# Substitution trials on an antibody Fv against ferredoxin

The target is a ferredoxin from Actinomycetes.

Target sequence: MTSVTVDPGRCTAYGICVGIHPDVFSIPAGSPVAVVTRDVLTDDDLEDVQEAIRACPAQALTLVED

Starting Fv, numbered sequentially along each chain: VH: EVQLVQSGAEVKKPGESLKISCKGSGYTYKYLLIGWVRQMPGKGLEWMGIILLMSGYARYSPSFQGQVTISADKSITTAYLQWSSLKASDTAMYYCARFEREGRTVVPGLWGQGTLVTVSS VL: DIVMTQTPLSSPVTLGQPASISCRSSQSIVNGNGDNKLSWLQQRPGQPPRLLIYEASNRFSGVPDRFSGSGAGTDFTLKISRVEAEDVGVYYCMQDRYGPPTFGGGTKVEIK

The two are predicted to dock like this:
């Protein structure tokens, strides 16, 4: 089981992760941070989520396995 | 030596459409963010919005949401700012900026030369 | 809506003397990492903006060391230790803790 988390204390809402994987990440109106909208990632999700993790300048995104 | 080059000055009438551009050169960075900034005559700077070039995902400042369209063509590393119907109050200098990665943040480290838009009846 | 308030509006300075510009945010702009999400930009007459300082105190590449930033939370200061003729222009603070970014109203630095 693989999921991804956003550290709300680190995140600045530039939207790179939403741009890469809009089904997993969103920035709701008025939110200073991205949120995760799908907790359990599929194998099809992983490439783009790992890309979002590499792209995040604040290093606010973490894969969680098991 | 890396530059953002904006399209040239425009003189338009109210109600006309307009699309101005901001082209980067020499990029290999995949996650390029370009922002647009307005400066009305004699006034300060206002962020209009930012776009992730690779996906076309744009975020707008509230006062510009629904007022302009920010778009991109990643194949030529170009961002666009577009009006469907110009108003006289759109008369301003428009700058684009590229966000540079610095440690764990991004900062607007590179700026275009500006595009003057004049809208007069 | 984060409002950024700059003082003074205008700062006439004798060449070679220090200048100091203040910026106050309407709420704290510190993130959970302790980073103060405040930048300083310079706009020389007739030119685009230029980044000077990011995260309150870090000089951007190519910025002379006479520019320094300090402050935390809601109160920030840009200092020019010895004003040169090329430092004439308008200086803006900018927050990016909360999207979208917002600018202060600007401070004009001029030689008297």
């Amino acid at each position: 089981m693989t999921s991804v988390t956003v550290d709300p204390g680190r995140c600045t809402a530039y939207g790179i992760c939403v741009g890469i994987h809009p089904d997993v990440f969103s920035i709701p109106a008025g939110s200073p941070v991205a949120v995760v909208t799908r907790d359990v990632l599929t194998d099809d999700d992983l490439e783009d989520v790992q890309e979002a993790i590499r792209a995040c300048p604040a290093q606010a995104l973490t894969l969680v396995e098991d | 030596e890396v530059q953002l080059v904006q399209s040239g000055a425009e003189v338009k009438k109210p109600g006309e459409s307009l699309k101005i551009s901001c082209k980067g050169s020499g990029y290999t960075y995949k996650y390029l963010l370009i922002g647009w900034v307005r400066q009305m005559p004699g006034k300060g700077l206002e962020w209009m919005g930012i776009i992730l070039l690779m996906s076309g995902y744009a975020r707008y400042s509230p006062s510009f949401q629904g007022q302009v369209t920010i778009s991109a063509d990643k194949s030529i590393t170009t961002a666009y700012l577009q009006w469907s119907s110009l108003k006289a109050s759109d008369t301003a200098m428009y700058y684009c900026a590229r966000f540079e990665r610095e440690g764990r943040t991004v900062v607007p480290g590179l700026w275009g030369q500006g595009t003057l838009v004049t809208v007069s009846s | 809506d984060i409002v950024m308030t700059q003082t003074p509006l205008s700062s006439p300075v004798t060449l070679g003397q220090p200048a100091s510009i203040s910026c106050r945010s309407s709420q704290s702009i510190v993130n959970g990492n302790g980073d103060n999400k405040l930048s300083w930009l310079q706009q020389r007459p007739g030119q685009p903006p230029r980044l000077l300082i990011y995260e309150a105190s870090n000089r951007f590449s190519g910025v002379p060391d006479r520019f320094s930033g300090s402050g935390a939370g809601t109160d920030f200061t840009l200092k020019i230790s010895r004003v040169e003729a090329e430092d004439v222009g308008v200086y803006y603070c900018m927050q990016d803790r909360y999207g979208p970014p917002t600018f202060g109203g600007g401070t004009k630095v001029e030689i008297k």

All structures and binding outcomes are predictions drawn from modeled interfaces, not measurements.

## 1. Heavy Arg104→Tyr / light Asp96→Met

In the starting template, heavy Arg104 forms a backbone hydrogen bond with target Ala58, and light Asp96 hydrogen-bonds to and rests against target Tyr14. The substitutions are predicted to weaken binding, so the template stands. No reliable pose emerges to explain the loss or assign it to either change.

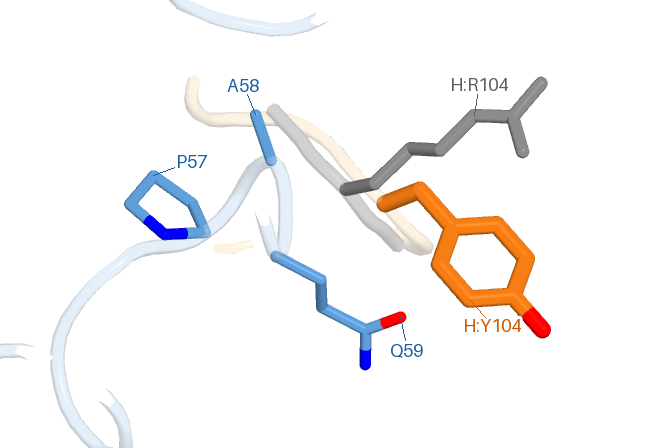
Heavy Arg104→Tyr overlaid on the template's pose near target Pro57, Ala58 and Gln59, with the old side chain gray, the new one orange and target residues blue. Here and below, any dashes link polar atoms that lie close in one sampled model; the description keeps to bonds found in a majority of the models.

## 2. Light Asn33→Tyr

Light Asn33, in CDR-L1, lies against target Arg10 and hydrogen-bonds to it. Following the substitution, predicted binding is greatly enhanced, and the variant becomes the template.

Tyrosine contacts target Arg10 and Ala58 and hydrogen-bonds to the Ala58 backbone. Light Gly99 gains a backbone bond with target Thr12, while light Asp96 loses hold of target Tyr14. The ring probably covers surface that asparagine cannot reach.

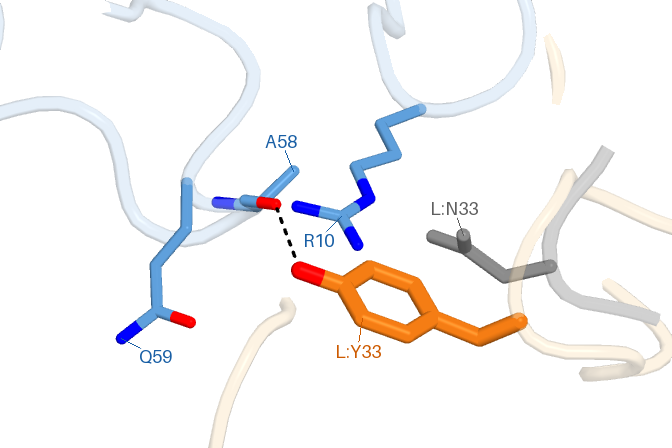
Light Asn33→Tyr beside target Arg10, Ala58 and Gln59.

## 3. Heavy Arg101→Tyr / light Asn31→Thr

Heavy Arg101, in CDR-H3, rests on target Pro57, and light Asn31 grazes target Gly9. The variant's computed affinity comes out ahead, and both substitutions enter the template.

Heavy Tyr101 contacts target Ala55 and Pro57 and hydrogen-bonds to the Ala55 backbone, while light Thr31 stays peripheral. Light Tyr33 trades packing against target Ala58 for hydrogen bonds to Arg10 and the Gln59 backbone, and light Asp96 regains its bond to target Tyr14. The new tyrosine seems the likelier contributor, although this trial cannot separate the two.

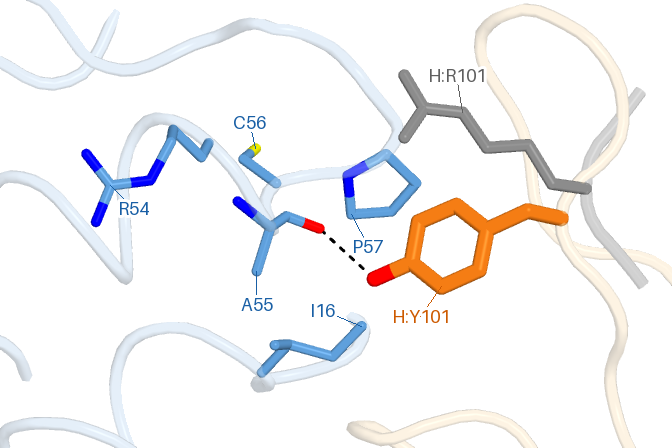
Heavy Arg101→Tyr near target Ala55 and Pro57.

## 4. Heavy Tyr101→His / heavy Val106→Ala

Heavy Tyr101 engages target Ala55 and Pro57, and heavy Val106 sits against target Tyr14 and Pro57. Modeling suggests that the binder loses much of its affinity, and the pair is dropped. The pose is uncertain, but shrinking both side chains may leave target Pro57 poorly covered.

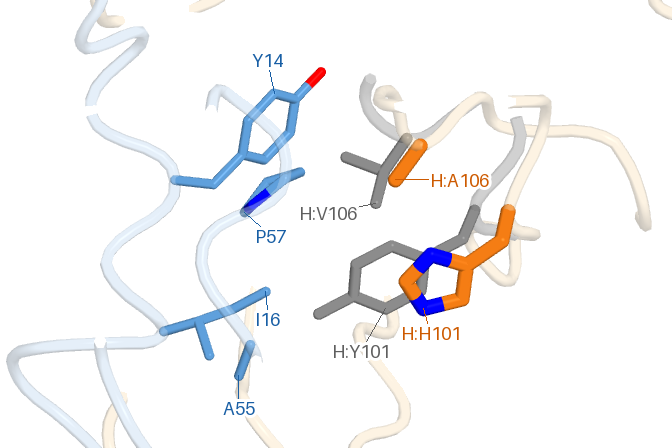
Heavy Tyr101→His / heavy Val106→Ala overlaid on the template's pose near target Tyr14, Ala55 and Pro57.

## 5. Heavy Arg59→Ser / heavy Arg104→Gly

Heavy Arg59 hydrogen-bonds to the target's Ala13 backbone and contacts its Ile27, while heavy Arg104 now only brushes target Pro57 and Ala58. Predicted affinity falls sharply relative to the template, which is kept. With no dependable pose, the loss of the heavy Arg59 contacts is only a possible cause.

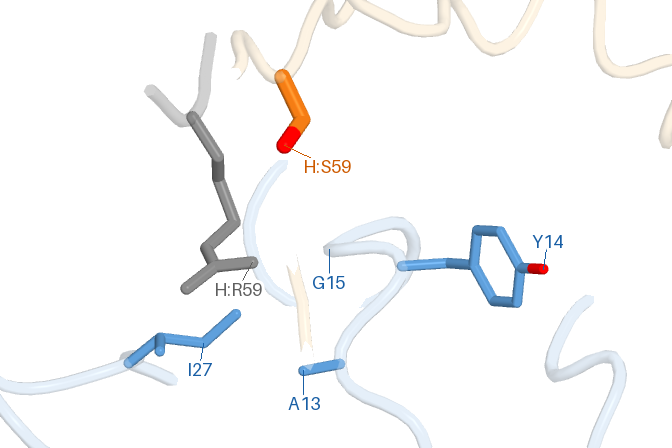
Heavy Arg59→Ser near target Ala13 and Ile27.

## 6. Heavy Val106→Ile

Heavy Val106 makes nonpolar contact with target Tyr14 and Pro57. Isoleucine is predicted to weaken binding, so valine stays. The larger residue touches the same partners, but light Tyr33 loses its bond to the target Gln59 backbone. The added carbon may disturb an already snug fit.

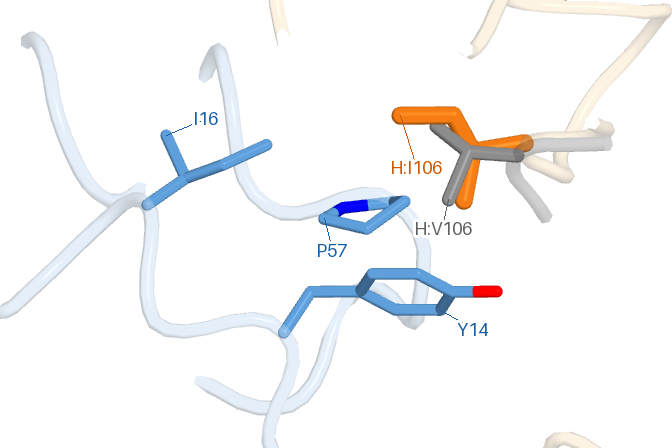
Heavy Val106→Ile with target Tyr14, Ile16 and Pro57.

## 7. Light Arg97→Tyr / light Gly99→Ile

In CDR-L3, light Arg97 hydrogen-bonds to the backbone of target Pro8, Gly9 and Cys11, and light Gly99 to that of target Thr12. Following the substitutions, modeled binding is greatly reduced, and neither is kept.

Those bonds give way to packing, with light Tyr97 against target Pro32 and light Ile99 against target Ala13 and Tyr14. Light Tyr33 picks up target Asp7 and Gly9 but loses its Gln59 bond. Nonpolar contact appears a poor replacement for hydrogen bonding along this target loop.

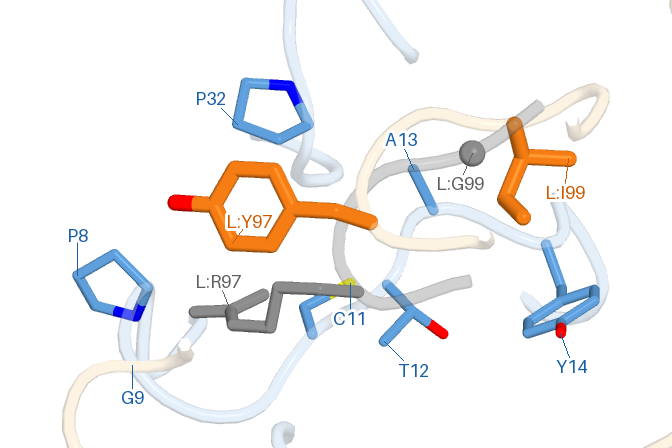
Light Arg97→Tyr / light Gly99→Ile with target Pro8, Gly9, Cys11 to Tyr14, and Pro32.

## 8. Light Arg97→Lys

Light Arg97 donates hydrogen bonds to the target backbone at Pro8, Gly9 and Cys11. The variant's predicted affinity comes out behind the template's, and arginine remains. Lysine keeps the charge but merely skims the loop. The site probably needs the reach and spread of donors that a guanidinium group provides.

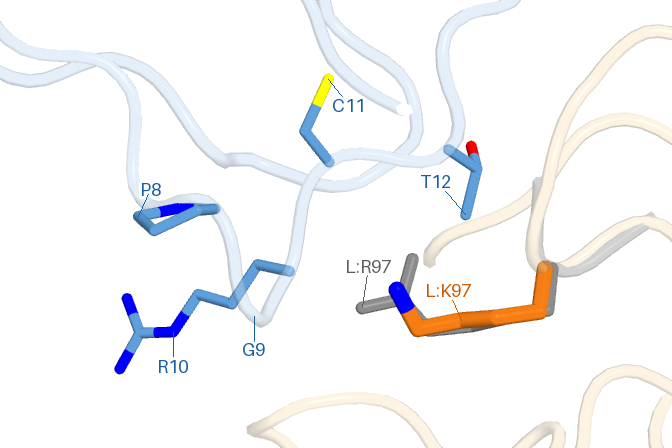
Light Arg97→Lys beside target Pro8 through Thr12.

## 9. Heavy Phe99→Tyr / light Tyr33→Asn

Heavy Phe99 lies against target Tyr14, and light Tyr33 contacts and hydrogen-bonds to target Arg10 and Gln59. Modeling suggests a large loss of affinity, so the template is unchanged.

Heavy Tyr99 still meets target Tyr14, but light Asn33 retains only packing against target Arg10. Heavy Leu33, light Tyr98 and light Gly99 lose interactions with target Tyr14, Pro32 and Thr12, respectively. Undoing the substitution of trial 2 plausibly contributes, while the effect of the new heavy-chain hydroxyl is unresolved.

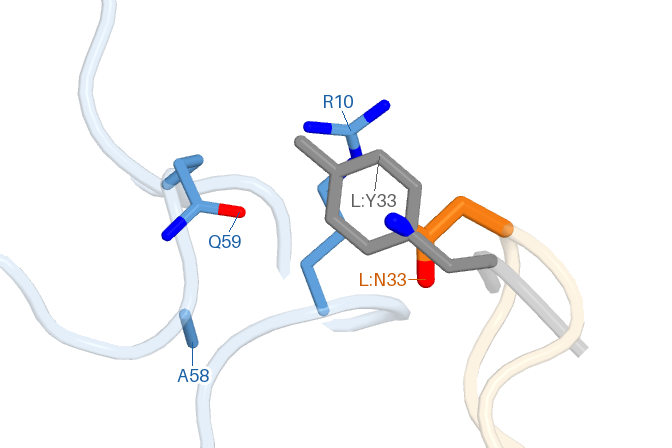
Light Tyr33→Asn with target Arg10, Ala58 and Gln59.

## 10. Heavy Tyr101→Arg

Heavy Tyr101 covers target Ala55 and Pro57 and bonds to the Ala55 backbone. With arginine restored, computed affinity falls, so tyrosine is retained. Arginine contacts only target Pro57, and light Tyr33 loses its bond to target Gln59. This reversal isolates one substitution from trial 3 and supports a benefit from heavy Tyr101, probably through target Ala55.

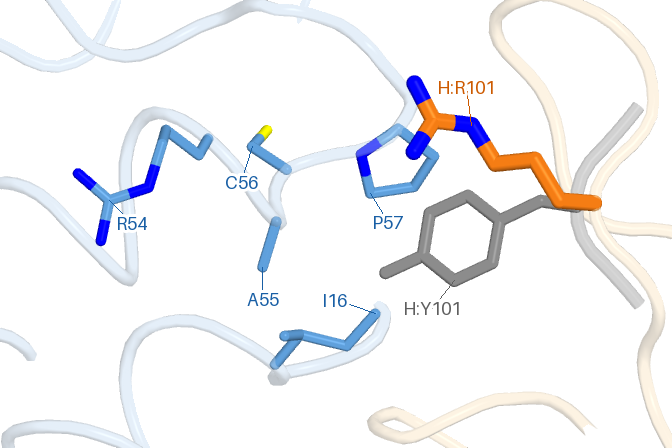
Heavy Tyr101→Arg near target Ala55 and Pro57.

## 11. Heavy Arg59→Lys / light Tyr98→Asn

Heavy Arg59 engages target Ala13 and Ile27, and light Tyr98 rests on target Pro32 and Val33. The pair is predicted to weaken binding greatly and is set aside. No trustworthy pose is available, so either substitution could be responsible.

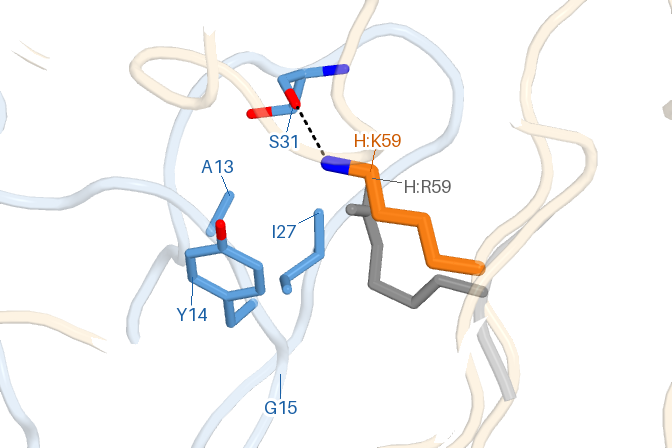
Heavy Arg59→Lys near target Ala13 and Ile27.

## 12. Light Asp35→Glu

Light Asp35, in CDR-L1, has no persistent contact with the target. Following the substitution, predicted binding is reduced, and aspartate stays. Glutamate makes no lasting contact either, so the contacts leave this result unexplained.

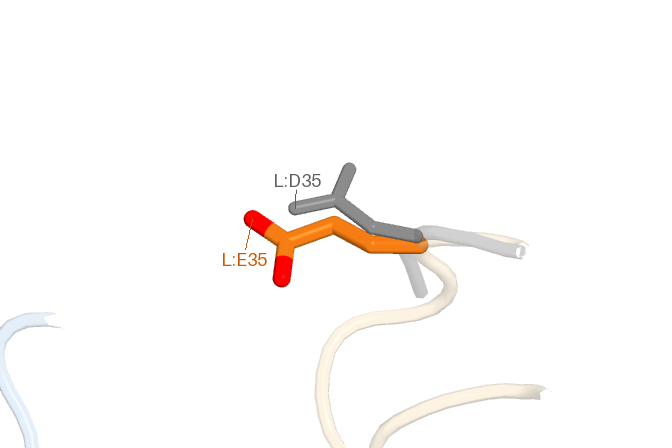
Light Asp35→Glu, with no target residue close enough to draw.

## 13. Heavy Ser55→Gly / light Tyr98→Trp

Heavy Ser55 touches target Gly19, and light Tyr98 spans target Pro32 and Val33. The variant's modeled affinity comes out far behind, and the template stands.

Glycine scarcely reaches target Gly19, tryptophan contacts target Pro32 but not Val33, and light Gly99 loses its bond with target Thr12. The bulkier ring may displace the neighboring backbone, although the heavy-chain change could also matter.

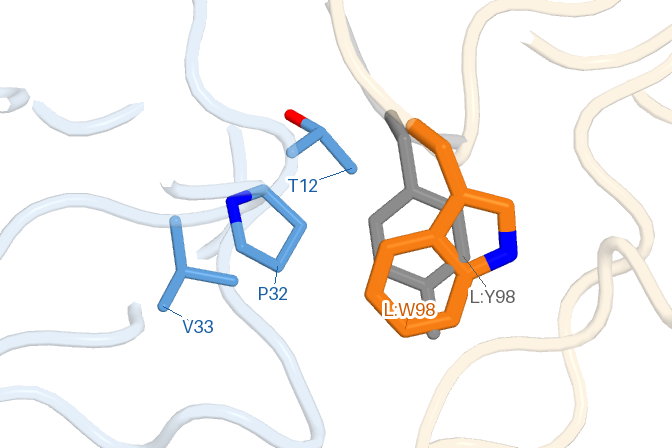
Light Tyr98→Trp with target Thr12, Pro32 and Val33.

## 14. Heavy Tyr101→Phe / light Tyr33→Asn

Both tyrosines combine packing with hydrogen bonds, heavy Tyr101 at target Ala55 and light Tyr33 at target Arg10 and Gln59. Modeling suggests that the binder loses a great deal of affinity, and both tyrosines are kept.

Phenylalanine contacts only target Pro57 and asparagine only target Arg10, neither with a hydrogen bond. This is consistent with a role for the hydroxyl groups, but the cost of phenylalanine alone is unknown.

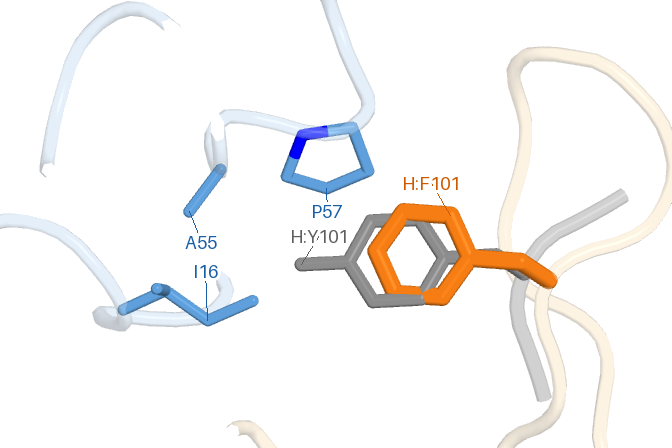
Heavy Tyr101→Phe with target Ile16, Ala55 and Pro57.

## 15. Heavy Tyr57→Arg / light Tyr33→Asp

Heavy Tyr57, in CDR-H2, lies across target Gly15, Val18 and Gly19, while light Tyr33 bridges target Arg10 and Gln59. Predicted affinity falls steeply, and the variant is discarded.

Heavy Arg57 contacts target Val18 and Pro22, leaving the glycines. Light Asp33 forms a salt bridge with target Arg10 but misses Gln59. The charge pair apparently cannot offset the combined losses.

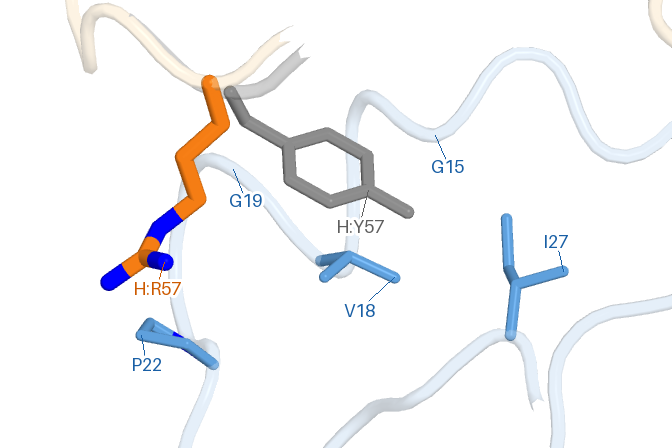
Heavy Tyr57→Arg near target Gly15, Val18, Gly19 and Pro22.

## 16. Heavy Tyr57→Arg

Heavy Tyr57, which covers target Gly15, Val18 and Gly19, is now replaced alone. The substitution is predicted to weaken binding greatly and is not adopted. Arginine contacts only target Pro22, and light Gly99 loses its bond with target Thr12. The target's glycines expose backbone at and around a short helix, which likely suits a flat ring better than a flexible, charged chain.

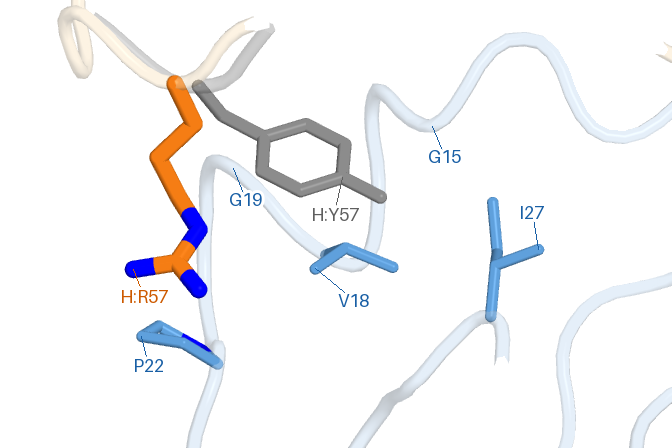
Heavy Tyr57→Arg as a single substitution, with target Gly15, Val18, Gly19 and Pro22.

## 17. Light Tyr33→Arg

Light Tyr33 lies against target Arg10 and Gln59, hydrogen-bonding to both. Following the substitution, computed binding is much reduced, and tyrosine stays. Arginine hydrogen-bonds to target Gln59 but presses against target Arg10, and the bond between light Gly99 and target Thr12 disappears. Charge repulsion probably compounds the loss of the ring.

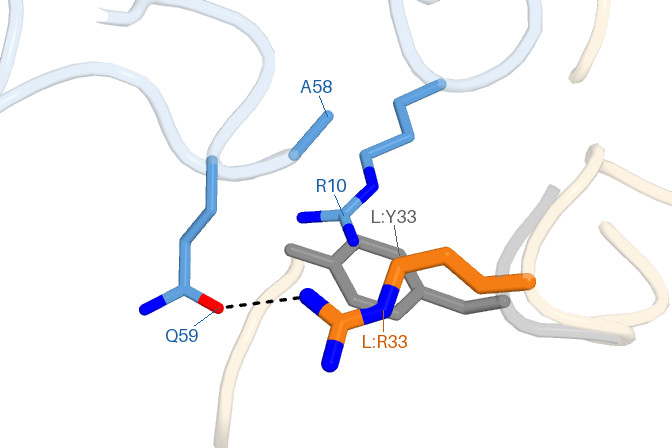
Light Tyr33→Arg with target Arg10, Ala58 and Gln59.

## 18. Heavy Arg104→Gln

Heavy Arg104 makes only glancing contact with target Pro57 and Ala58. The variant's predicted affinity comes out behind, and the template is retained. Glutamine contacts and hydrogen-bonds to target Gln59, while light Tyr33 loses its bond to that residue's backbone. The new interaction may come at the expense of a more useful one.

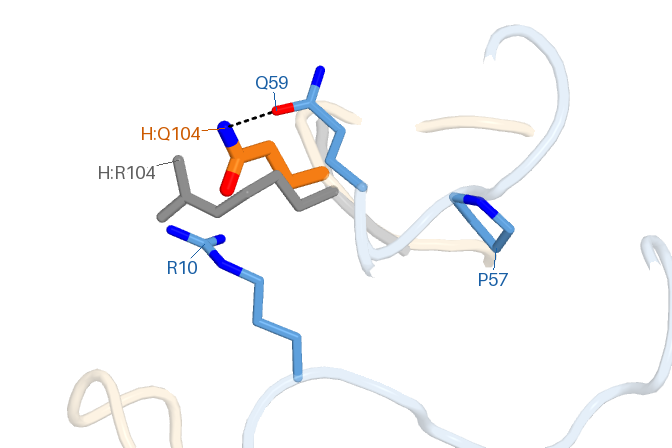
Heavy Arg104→Gln with target Arg10, Pro57 and Gln59.

## The best design and what the predictions favor

The best design is the trial 3 variant, carrying heavy Arg101→Tyr / light Asn31→Thr / light Asn33→Tyr. It is predicted to bind far better than the start, with moderate confidence in the modeled interface.

Final Fv: VH: EVQLVQSGAEVKKPGESLKISCKGSGYTYKYLLIGWVRQMPGKGLEWMGIILLMSGYARYSPSFQGQVTISADKSITTAYLQWSSLKASDTAMYYCARFEYEGRTVVPGLWGQGTLVTVSS VL: DIVMTQTPLSSPVTLGQPASISCRSSQSIVTGYGDNKLSWLQQRPGQPPRLLIYEASNRFSGVPDRFSGSGAGTDFTLKISRVEAEDVGVYYCMQDRYGPPTFGGGTKVEIK

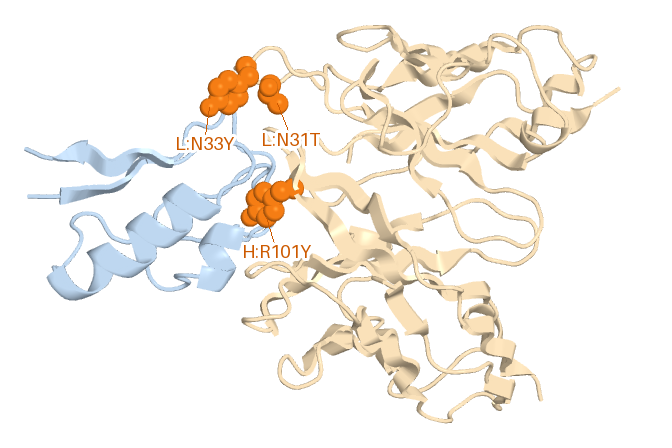
The final complex, with the target pale blue, the binder pale orange and side chains that differ from the start as orange spheres.

The predictions favor tyrosine where a ring can pack while its hydroxyl reaches the target backbone, at light 33 (target Arg10 and Gln59) and heavy 101 (target Ala55 and Pro57). They also favor tyrosine at heavy 57, over target Gly15 and Gly19, and arginine at light 97, along the backbone of target Pro8 to Cys11. Valine is preferred to isoleucine at heavy 106.

Heavy Arg59, light Tyr98 and light Gly99 appear worth keeping, though the evidence comes only from paired substitutions. In the model, heavy Leu33, Ile50 and Phe99 and light Asp96 surround target Tyr14, and heavy Lys30 and Tyr31 engage target Glu51, but none is varied alone. Any benefit of light Thr31 is likewise unresolved.

The predictions disfavor a positive charge at light 33 beside target Arg10, and changes that give up hydrogen bonds to the target backbone for a new local contact. Even conservative substitutions, such as lysine at light 97 or glutamate at light 35, are expected to cost affinity.